The starting design was a 94-residue minibinder modelled against 4-oxalocrotonate tautomerase from Branchiibius. Its third strand lay alongside the target's first strand, and its first helix rested against a target helix. All structures were computed, and whether a change strengthened, weakened or maintained binding was likewise calculated rather than measured.

Target sequence: MPLIEVSVIQDVFTPQQKQEIIGRLTEAMVQVEGENMRPVTWCVVREVASGDWGIAGNPLSTADVKALAAGAGV

Starting binder sequence: DDDDEVPVRIRITRRRRRRSSSSSEVISYEFDLLLGSAGGLAIVVNVHFGSRRSISPEALEDLGRTVASILADAKGKKARIPPVLVVVDDDDDD

Co-folded model of the target and the binder:
């Protein structure tokens, strides 16, 4: 079965954004695998708790990610 | 300055199970979408293809670009994608 597994820090995406991502990633996979694979294509969004994603040993929080995604400045 | 573009660096790691005659490839896409060159990775997408054949490098790159665009679009941004880095993690040298 085709499987797309997304790992992202908690609350970086809203529930609506996650649903949009699931639909669009599934469509992209079907274009690679073929329409007959659509019914068996899985897409899972896994959230990692804020502070549980480390980079260089430093925990990355949801607030950190949102600040960076927003163009971080203010 | 740039429009609503964000740099999205894509690293594709291609892992193939050794000694498996039915190829089941896992492709890891690491998107440095939110941190640029200073921060590291914020989103990981692991893709398991159902196909018995290896997916072409062109298809992997096309999928990676599509995924980057989808992720950026969800945040109201447009992905600016430099040349894609493809890393073949085939440890048949050891």
């Amino acid at each position: 079965m085709p499987l797309i597994e997304v790992s992202v820090i908690q609350d970086v995406f809203t529930p609506q954004q996650k649903q949009e991502i699931i639909g669009r990633l599934t469509e992209a996979m079907v274009q690679v695998e073929g329409e007959n694979m659509r019914p068996v294509t899985w897409c899972v969004v896994r959230e990692v708790a804020s502070g549980d994603w480390g980079i260089a040993g430093n925990p990355l929080s949801t607030a950190d990610v949102k600040a960076l995604a927003a163009g971080a400045g203010v | 300055d740039d429009d609503d573009e964000v740099p999205v660096r894509i690293r594709i790691t291609r892992r193939r199970r050794r000694r498996s005659s039915s190829s089941s490839e896992v492709i890891s896409y690491e998107f440095d979408l939110l941190l640029g060159s200073a921060g590291g990775l914020a989103i990981v997408v692991n893709v398991h293809f159902g196909s018995r054949r290896s997916i072409s490098p062109e298809a992997l790159e096309d999928l990676g670009r599509t995924v980057a665009s989808i992720l950026a679009d969800a945040k109201g941004k447009k992905a600016r994608i430099p040349p894609v880095l493809v890393v073949v993690d085939d440890d048949d040298d050891d």

Binder Val44, Asn46 and His48 formed backbone hydrogen bonds with target Ser7, Glu5 and Leu3, respectively. Along the binder helix, Leu63, Val67, Ile70, Leu71 and Ala74 covered a largely nonpolar target surface running from Ile21 to Val32, while Asp73 formed a salt bridge with target Arg24. Every substitution below was made in the binder, on the running best of the time.

The first mutant carried A74L. Ala74, in the helix, touched target Phe13 and Ile21 and made a backbone hydrogen bond to Gln17. For this variant, the interface was predicted to bind better, and it became the running best. Leucine kept those interactions and also reached target Glu20, although binder Leu71 lost contact with Ile21. The larger side chain probably filled space that alanine had left empty.

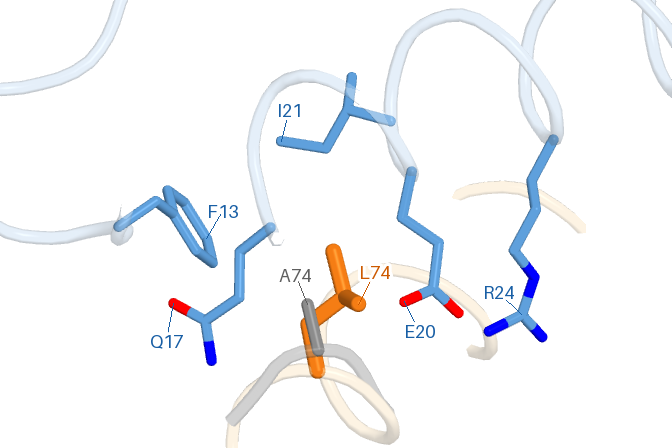
A74L is shown with target Phe13, Gln17, Glu20, Ile21 and Arg24, with the old side chain gray, the new one orange and target residues blue. Dashes in these pictures mark polar contacts in a single prediction; the discussion ignores those that don't recur across predictions.

K77Y replaced a loop lysine that only grazed target Ala72 and Gly73. The substitution was a large predicted loss for binding. Tyrosine found no stable partner, and binder Leu35 and Leu41 lost their contacts with target Ala69 and Val12. The ring may have unsettled this edge of the interface.

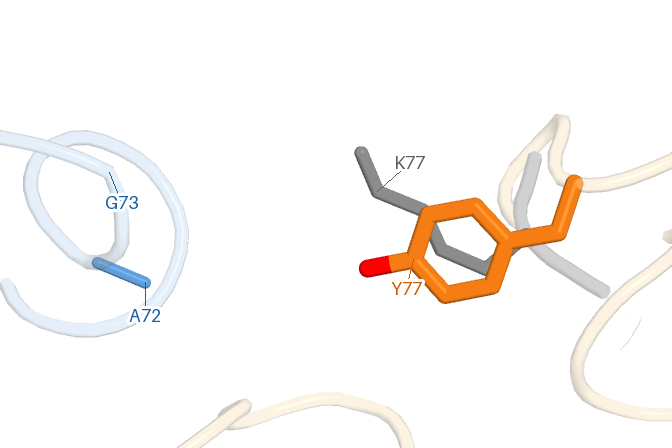
K77Y is shown with target Ala72 and Gly73.

I70L altered a helix residue lying against target Arg24 and Leu25. With it, the design was expected to be a much weaker binder. Leucine kept both contacts and added target Ile21, while binder Leu63 lost target Val32. Because the two isomers are similarly hydrophobic, side-chain shape presumably mattered, although the contacts hardly explained so large a drop.

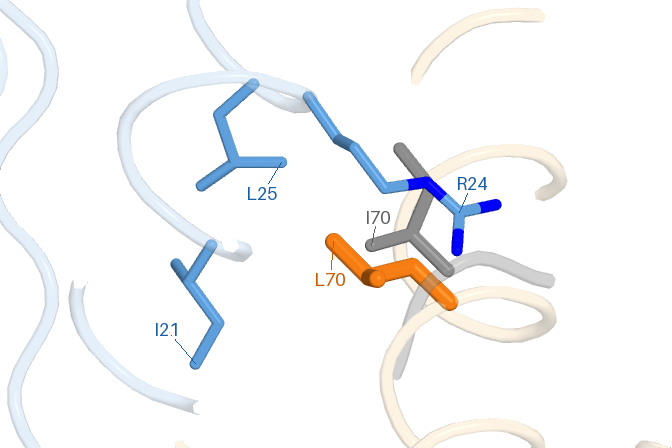
I70L is shown with target Ile21, Arg24 and Leu25.

L63F enlarged the helix residue covering target Ala28, Met29 and Val32. Versus the running best, it was predicted to bind about equally well, and it was not kept. Phenylalanine covered the same residues, while binder Val47 lost Met29. The patch apparently accepted a ring without rewarding it.

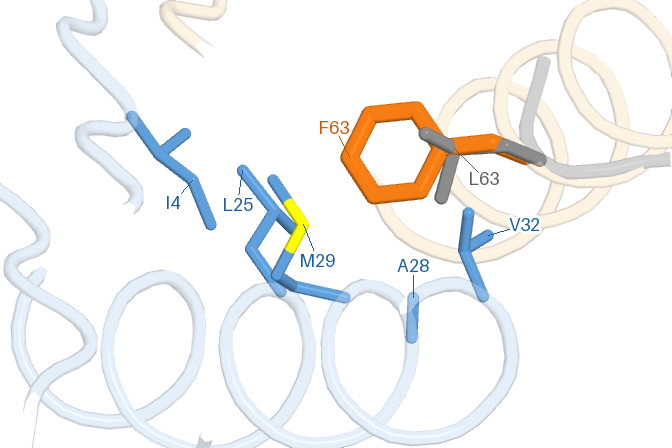
L63F is shown with target Ile4, Leu25, Ala28, Met29 and Val32.

The next mutant combined A42M, V47Y and L74F. In the strand, Ala42 touched target Trp53 and Val47 touched Met29; Leu74 sat against target Phe13, Glu20 and Ile21. The modelled interface bound far worse. Met42 added target Ile9, Ile55 and Val65, and Tyr47 added Ile4, but Phe74 lost the backbone hydrogen bond to Gln17. Binder Leu35 and Leu41 also lost contacts. The combined bulk may have been too great, but no single substitution could be blamed.

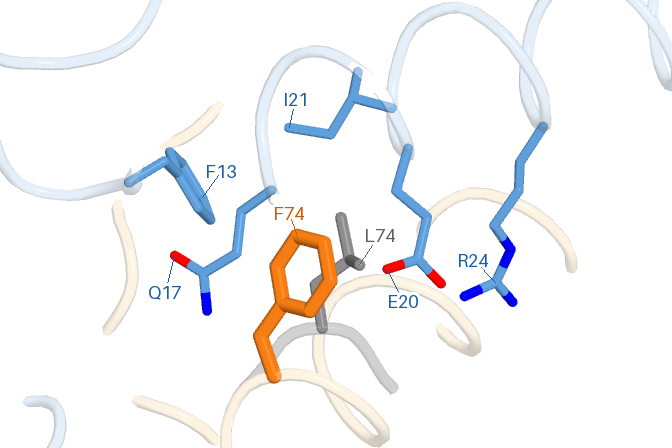
L74F is shown with target Phe13, Gln17, Glu20, Ile21 and Arg24.

I43V shortened a strand residue that met target Val8 and Phe13. By calculation, this made little difference to binding, and Ile43 stayed. Valine reached both partners, suggesting that the extra carbon of isoleucine was dispensable.

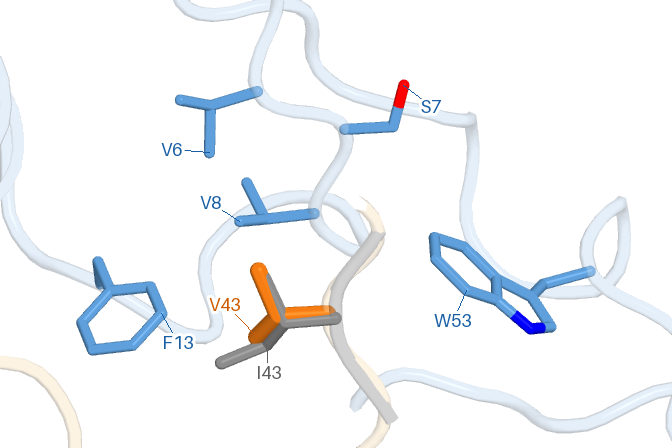
I43V is shown with target Val6, Ser7, Val8, Phe13 and Trp53.

L35I, V47I and K77R were made together. Leu35, in a loop, touched target Ala69, Val47 touched Met29, and Lys77 brushed Ala72 and Gly73. The result was a weaker predicted binder. Ile35 added target Leu68, Ile47 retained Met29, and Arg77 settled against Ala72. These contacts offered no explanation for the decline.

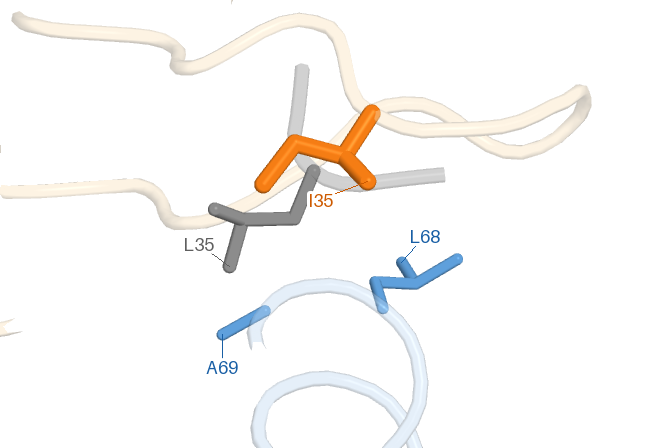
L35I is shown with target Leu68 and Ala69, the old binder being laid onto the new pose.

I43M returned to the isoleucine contacting target Val8 and Phe13. Against the running best, it was computed to bind far worse. Methionine kept Val8 but exchanged Phe13 for Val6, and binder Leu35 and Leu41 lost their hold on target Ala69, Val12 and Val65. Since valine had been tolerated, this position seemed to prefer a beta-branched side chain, which suits a strand and here reached Phe13.

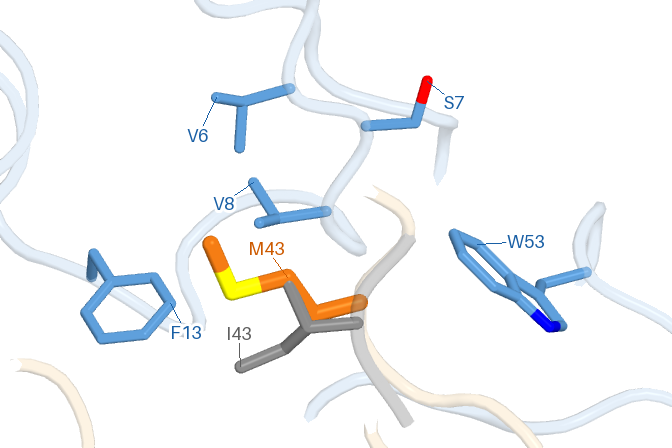
I43M is shown with target Val6, Ser7, Val8, Phe13 and Trp53.

Another mutant brought together S22P, A42P and F49I. Ser22 lay in a loop with no lasting target contact, Ala42 touched target Trp53, and Phe49, in the strand, covered target Met29, Val32 and Glu33. This variant's interface was predicted to bind better, and all three substitutions entered the running best. Pro42 nestled against target Ile9, Trp53 and Leu60, and binder Val45 gained target Leu25. Pro22 made no steady contact, Ile49 kept only Met29, and the backbone hydrogen bonds from binder Gly50 and Ser51 to target Glu33 disappeared. Proline restricts the backbone and offers a compact nonpolar ring, so stiffening or closer packing may have helped, but the individual contributions were not separated.

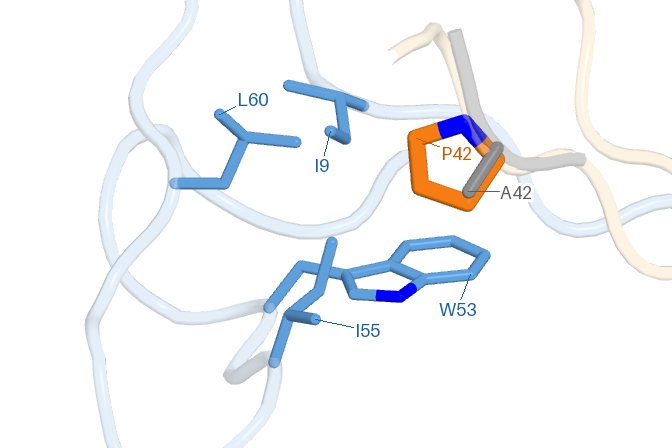
A42P is shown with target Ile9, Trp53, Ile55 and Leu60.

L63F was then tried in this new background, where Leu63 still met target Ala28, Met29 and Val32. It again proved roughly neutral for predicted binding and was set aside. The ring preserved those contacts, while binder Ile49 lost Met29. In both backgrounds, phenylalanine seemed to occupy Met29 at a neighbor's expense.

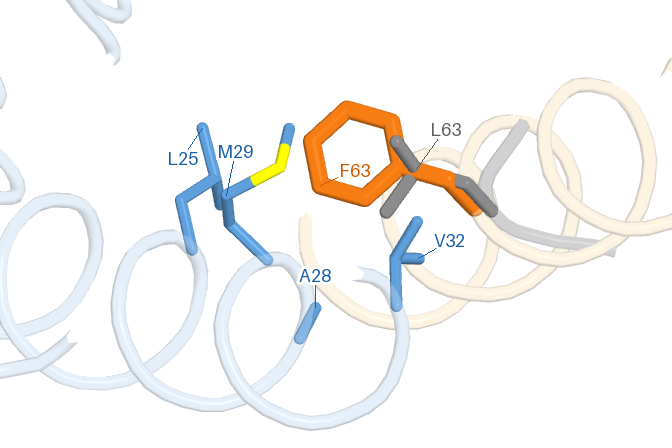
L63F is shown with target Leu25, Ala28, Met29 and Val32.

G50V put a side chain on the loop glycine just past the strand, which had no persistent target contact. The design emerged as a much weaker binder in the prediction. Val50 formed a backbone hydrogen bond with target Leu3, but the pose shifted: binder Leu35 left target Leu68 and Ala69, and Leu41 left Val12. Glycine permits backbone angles unfavorable for valine, and the loop may have needed that freedom.

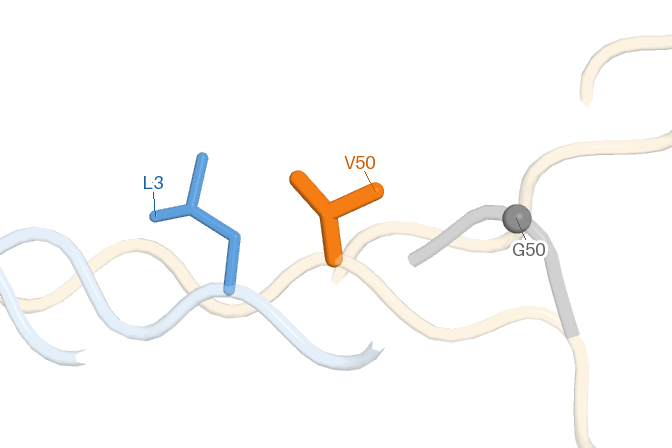
G50V is shown with target Leu3, the old binder being laid onto the new pose.

A59R lengthened a helix residue that only skimmed target Val32. Its expected binding was about equal to that of the running best, which remained unchanged. Arginine lay against Val32 and hydrogen-bonded to its backbone. Such a bond may add little when it competes with water and restrains a flexible side chain.

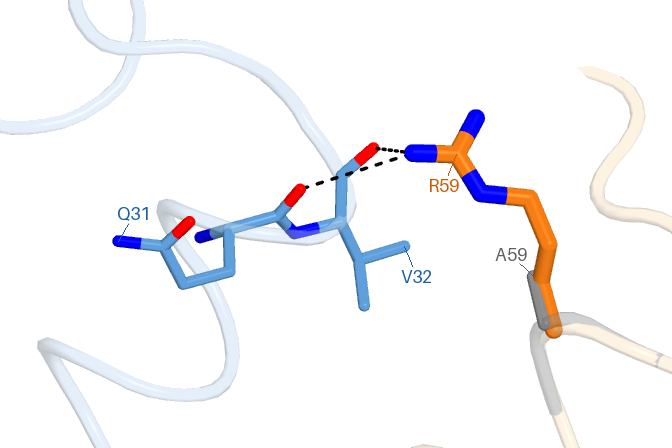
A59R is shown with target Gln31 and Val32.

V47I, K78R and V84I formed the next mutant. Val47 touched target Met29, whereas Lys78, in the fourth strand, and Val84, in a loop, had no regular target partners. The computed interface bound far worse. Ile47 added target Ile4, and the other two positions still made no stable contact, leaving the loss unexplained. Both mutants containing V47I had declined, but neither tested it alone.

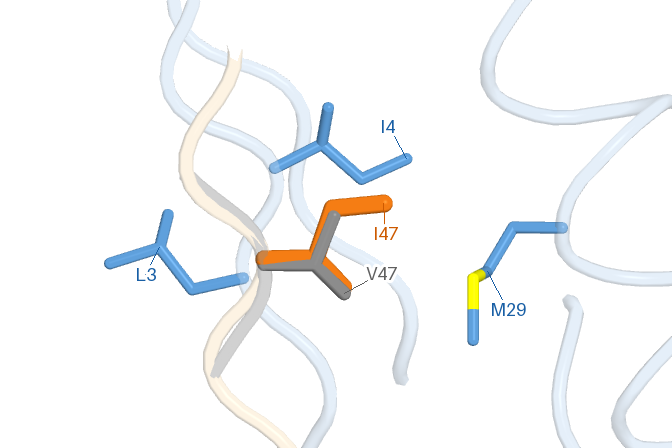
V47I is shown with target Leu3, Ile4 and Met29.

A38P changed a loop alanine that made no sustained contact with the target. It amounted to a large loss in predicted binding. Proline made no such contact either, so the interface gave no direct explanation. Its ring may have constrained the loop between binder Leu35 and Leu41 unfavorably.

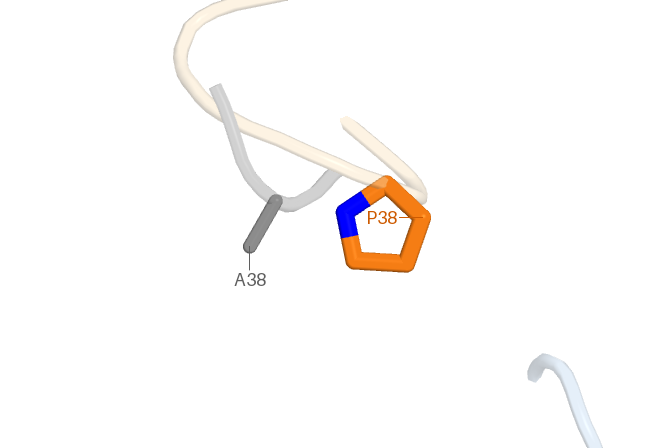
A38P is shown with the old binder laid onto the new pose and no target residue near enough to draw.

G40N, V44A and I55Y were introduced together. Gly40, in a loop, lightly touched target Leu60 and Leu68; Val44 paired with target Ser7 and met Trp53; and binder Ile55, in another loop, touched target Val32. The combination gave a weaker modelled binder. Asn40 remained marginal, Ala44 kept both partners, and Tyr55 added target Met29 and a hydrogen bond to Glu33, while binder Val45 lost target Leu25. Alanine's lower preference for strands or the loss of glycine's flexibility could have outweighed the additions.

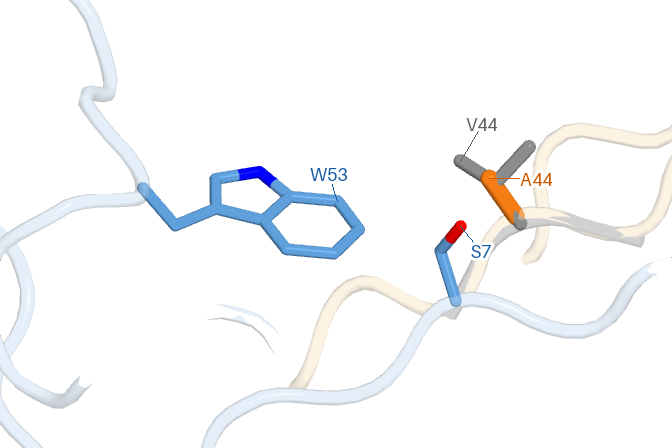
V44A is shown with target Ser7 and Trp53.

The following mutant carried H48N, I70T and D73M. His48 paired with target Leu3 and contacted both it and Glu5, to which it also hydrogen-bonded. Ile70 lay against target Arg24 and Leu25, and Asp73 made the salt bridge to Arg24. Relative to the running best, the mutant was predicted to bind far worse. Asn48 kept only the backbone pairing, Thr70 placed a hydroxyl beside nonpolar Leu25, and Met73 touched Arg24 without a complementary charge. Any of these changes could have contributed.

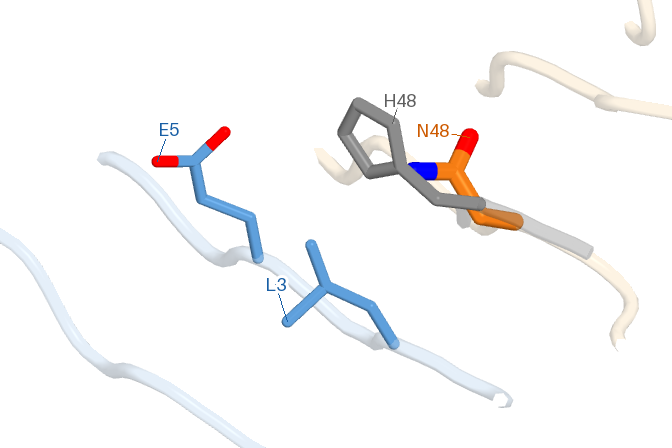
H48N is shown with target Leu3 and Glu5.

L41Y, V47G and I55G altered binder Leu41, which met target Val12 and Val65, along with Val47 and Ile55, which met target Met29 and Val32, respectively. For this variant, the interface was expected to bind far worse. Tyr41 added target Ala69, but Gly47 merely brushed Leu3 and Ile4, and Gly55 had no steady partner. Removing these hydrophobic side chains plausibly uncovered the target helix and loosened the binder strand, although the tyrosine's effect was not isolated.

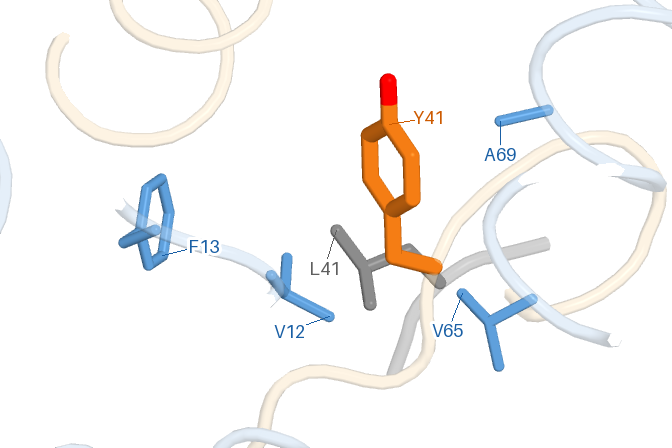
L41Y is shown with target Val12, Phe13, Val65 and Ala69.

The best design overall therefore carried A74L, S22P, A42P and F49I. It was predicted to bind far better than the starting design, and its interface was modelled with confidence.

Final binder sequence: DDDDEVPVRIRITRRRRRRSSPSSEVISYEFDLLLGSAGGLPIVVNVHIGSRRSISPEALEDLGRTVASILADLKGKKARIPPVLVVVDDDDDD

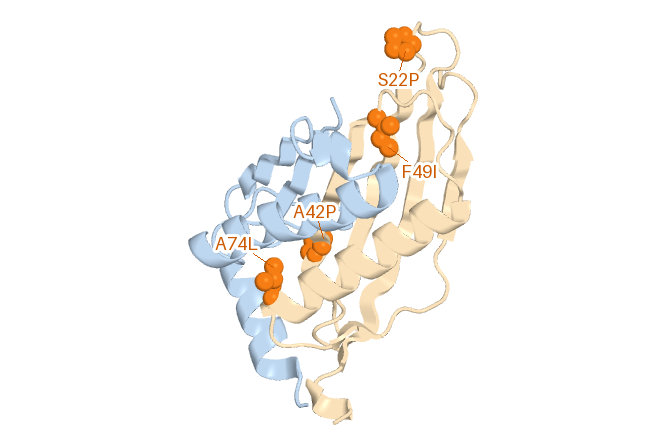
The final complex is shown with the target pale blue, the binder pale orange and the side chains that differ from the start as orange spheres.

For this target, the predictions favored a binder strand that paired through positions 44, 46 and 48 with target Ser7, Glu5 and Leu3, with nonpolar side chains around it. Binder position 43 suited isoleucine or valine against target Val8 and Phe13. The best design also placed Pro42 beside target Trp53, Val47 and Ile49 against Met29, and Leu35 and Leu41 against the target's C-terminal helix, although these choices were never tested singly. On the binder helix, the predictions favored leucine over alanine at 74 and isoleucine over leucine at 70, and they accepted leucine or phenylalanine at 63. The polar contacts of binder His48 with target Glu5 and binder Asp73 with target Arg24 appeared worth retaining.

The predictions argued against methionine at binder position 43, tyrosine at 77, valine at 50 and proline at 38. Added contacts alone did not reliably improve modelled binding, and several of the largest predicted losses coincided with binder Leu35 and Leu41 losing their target partners.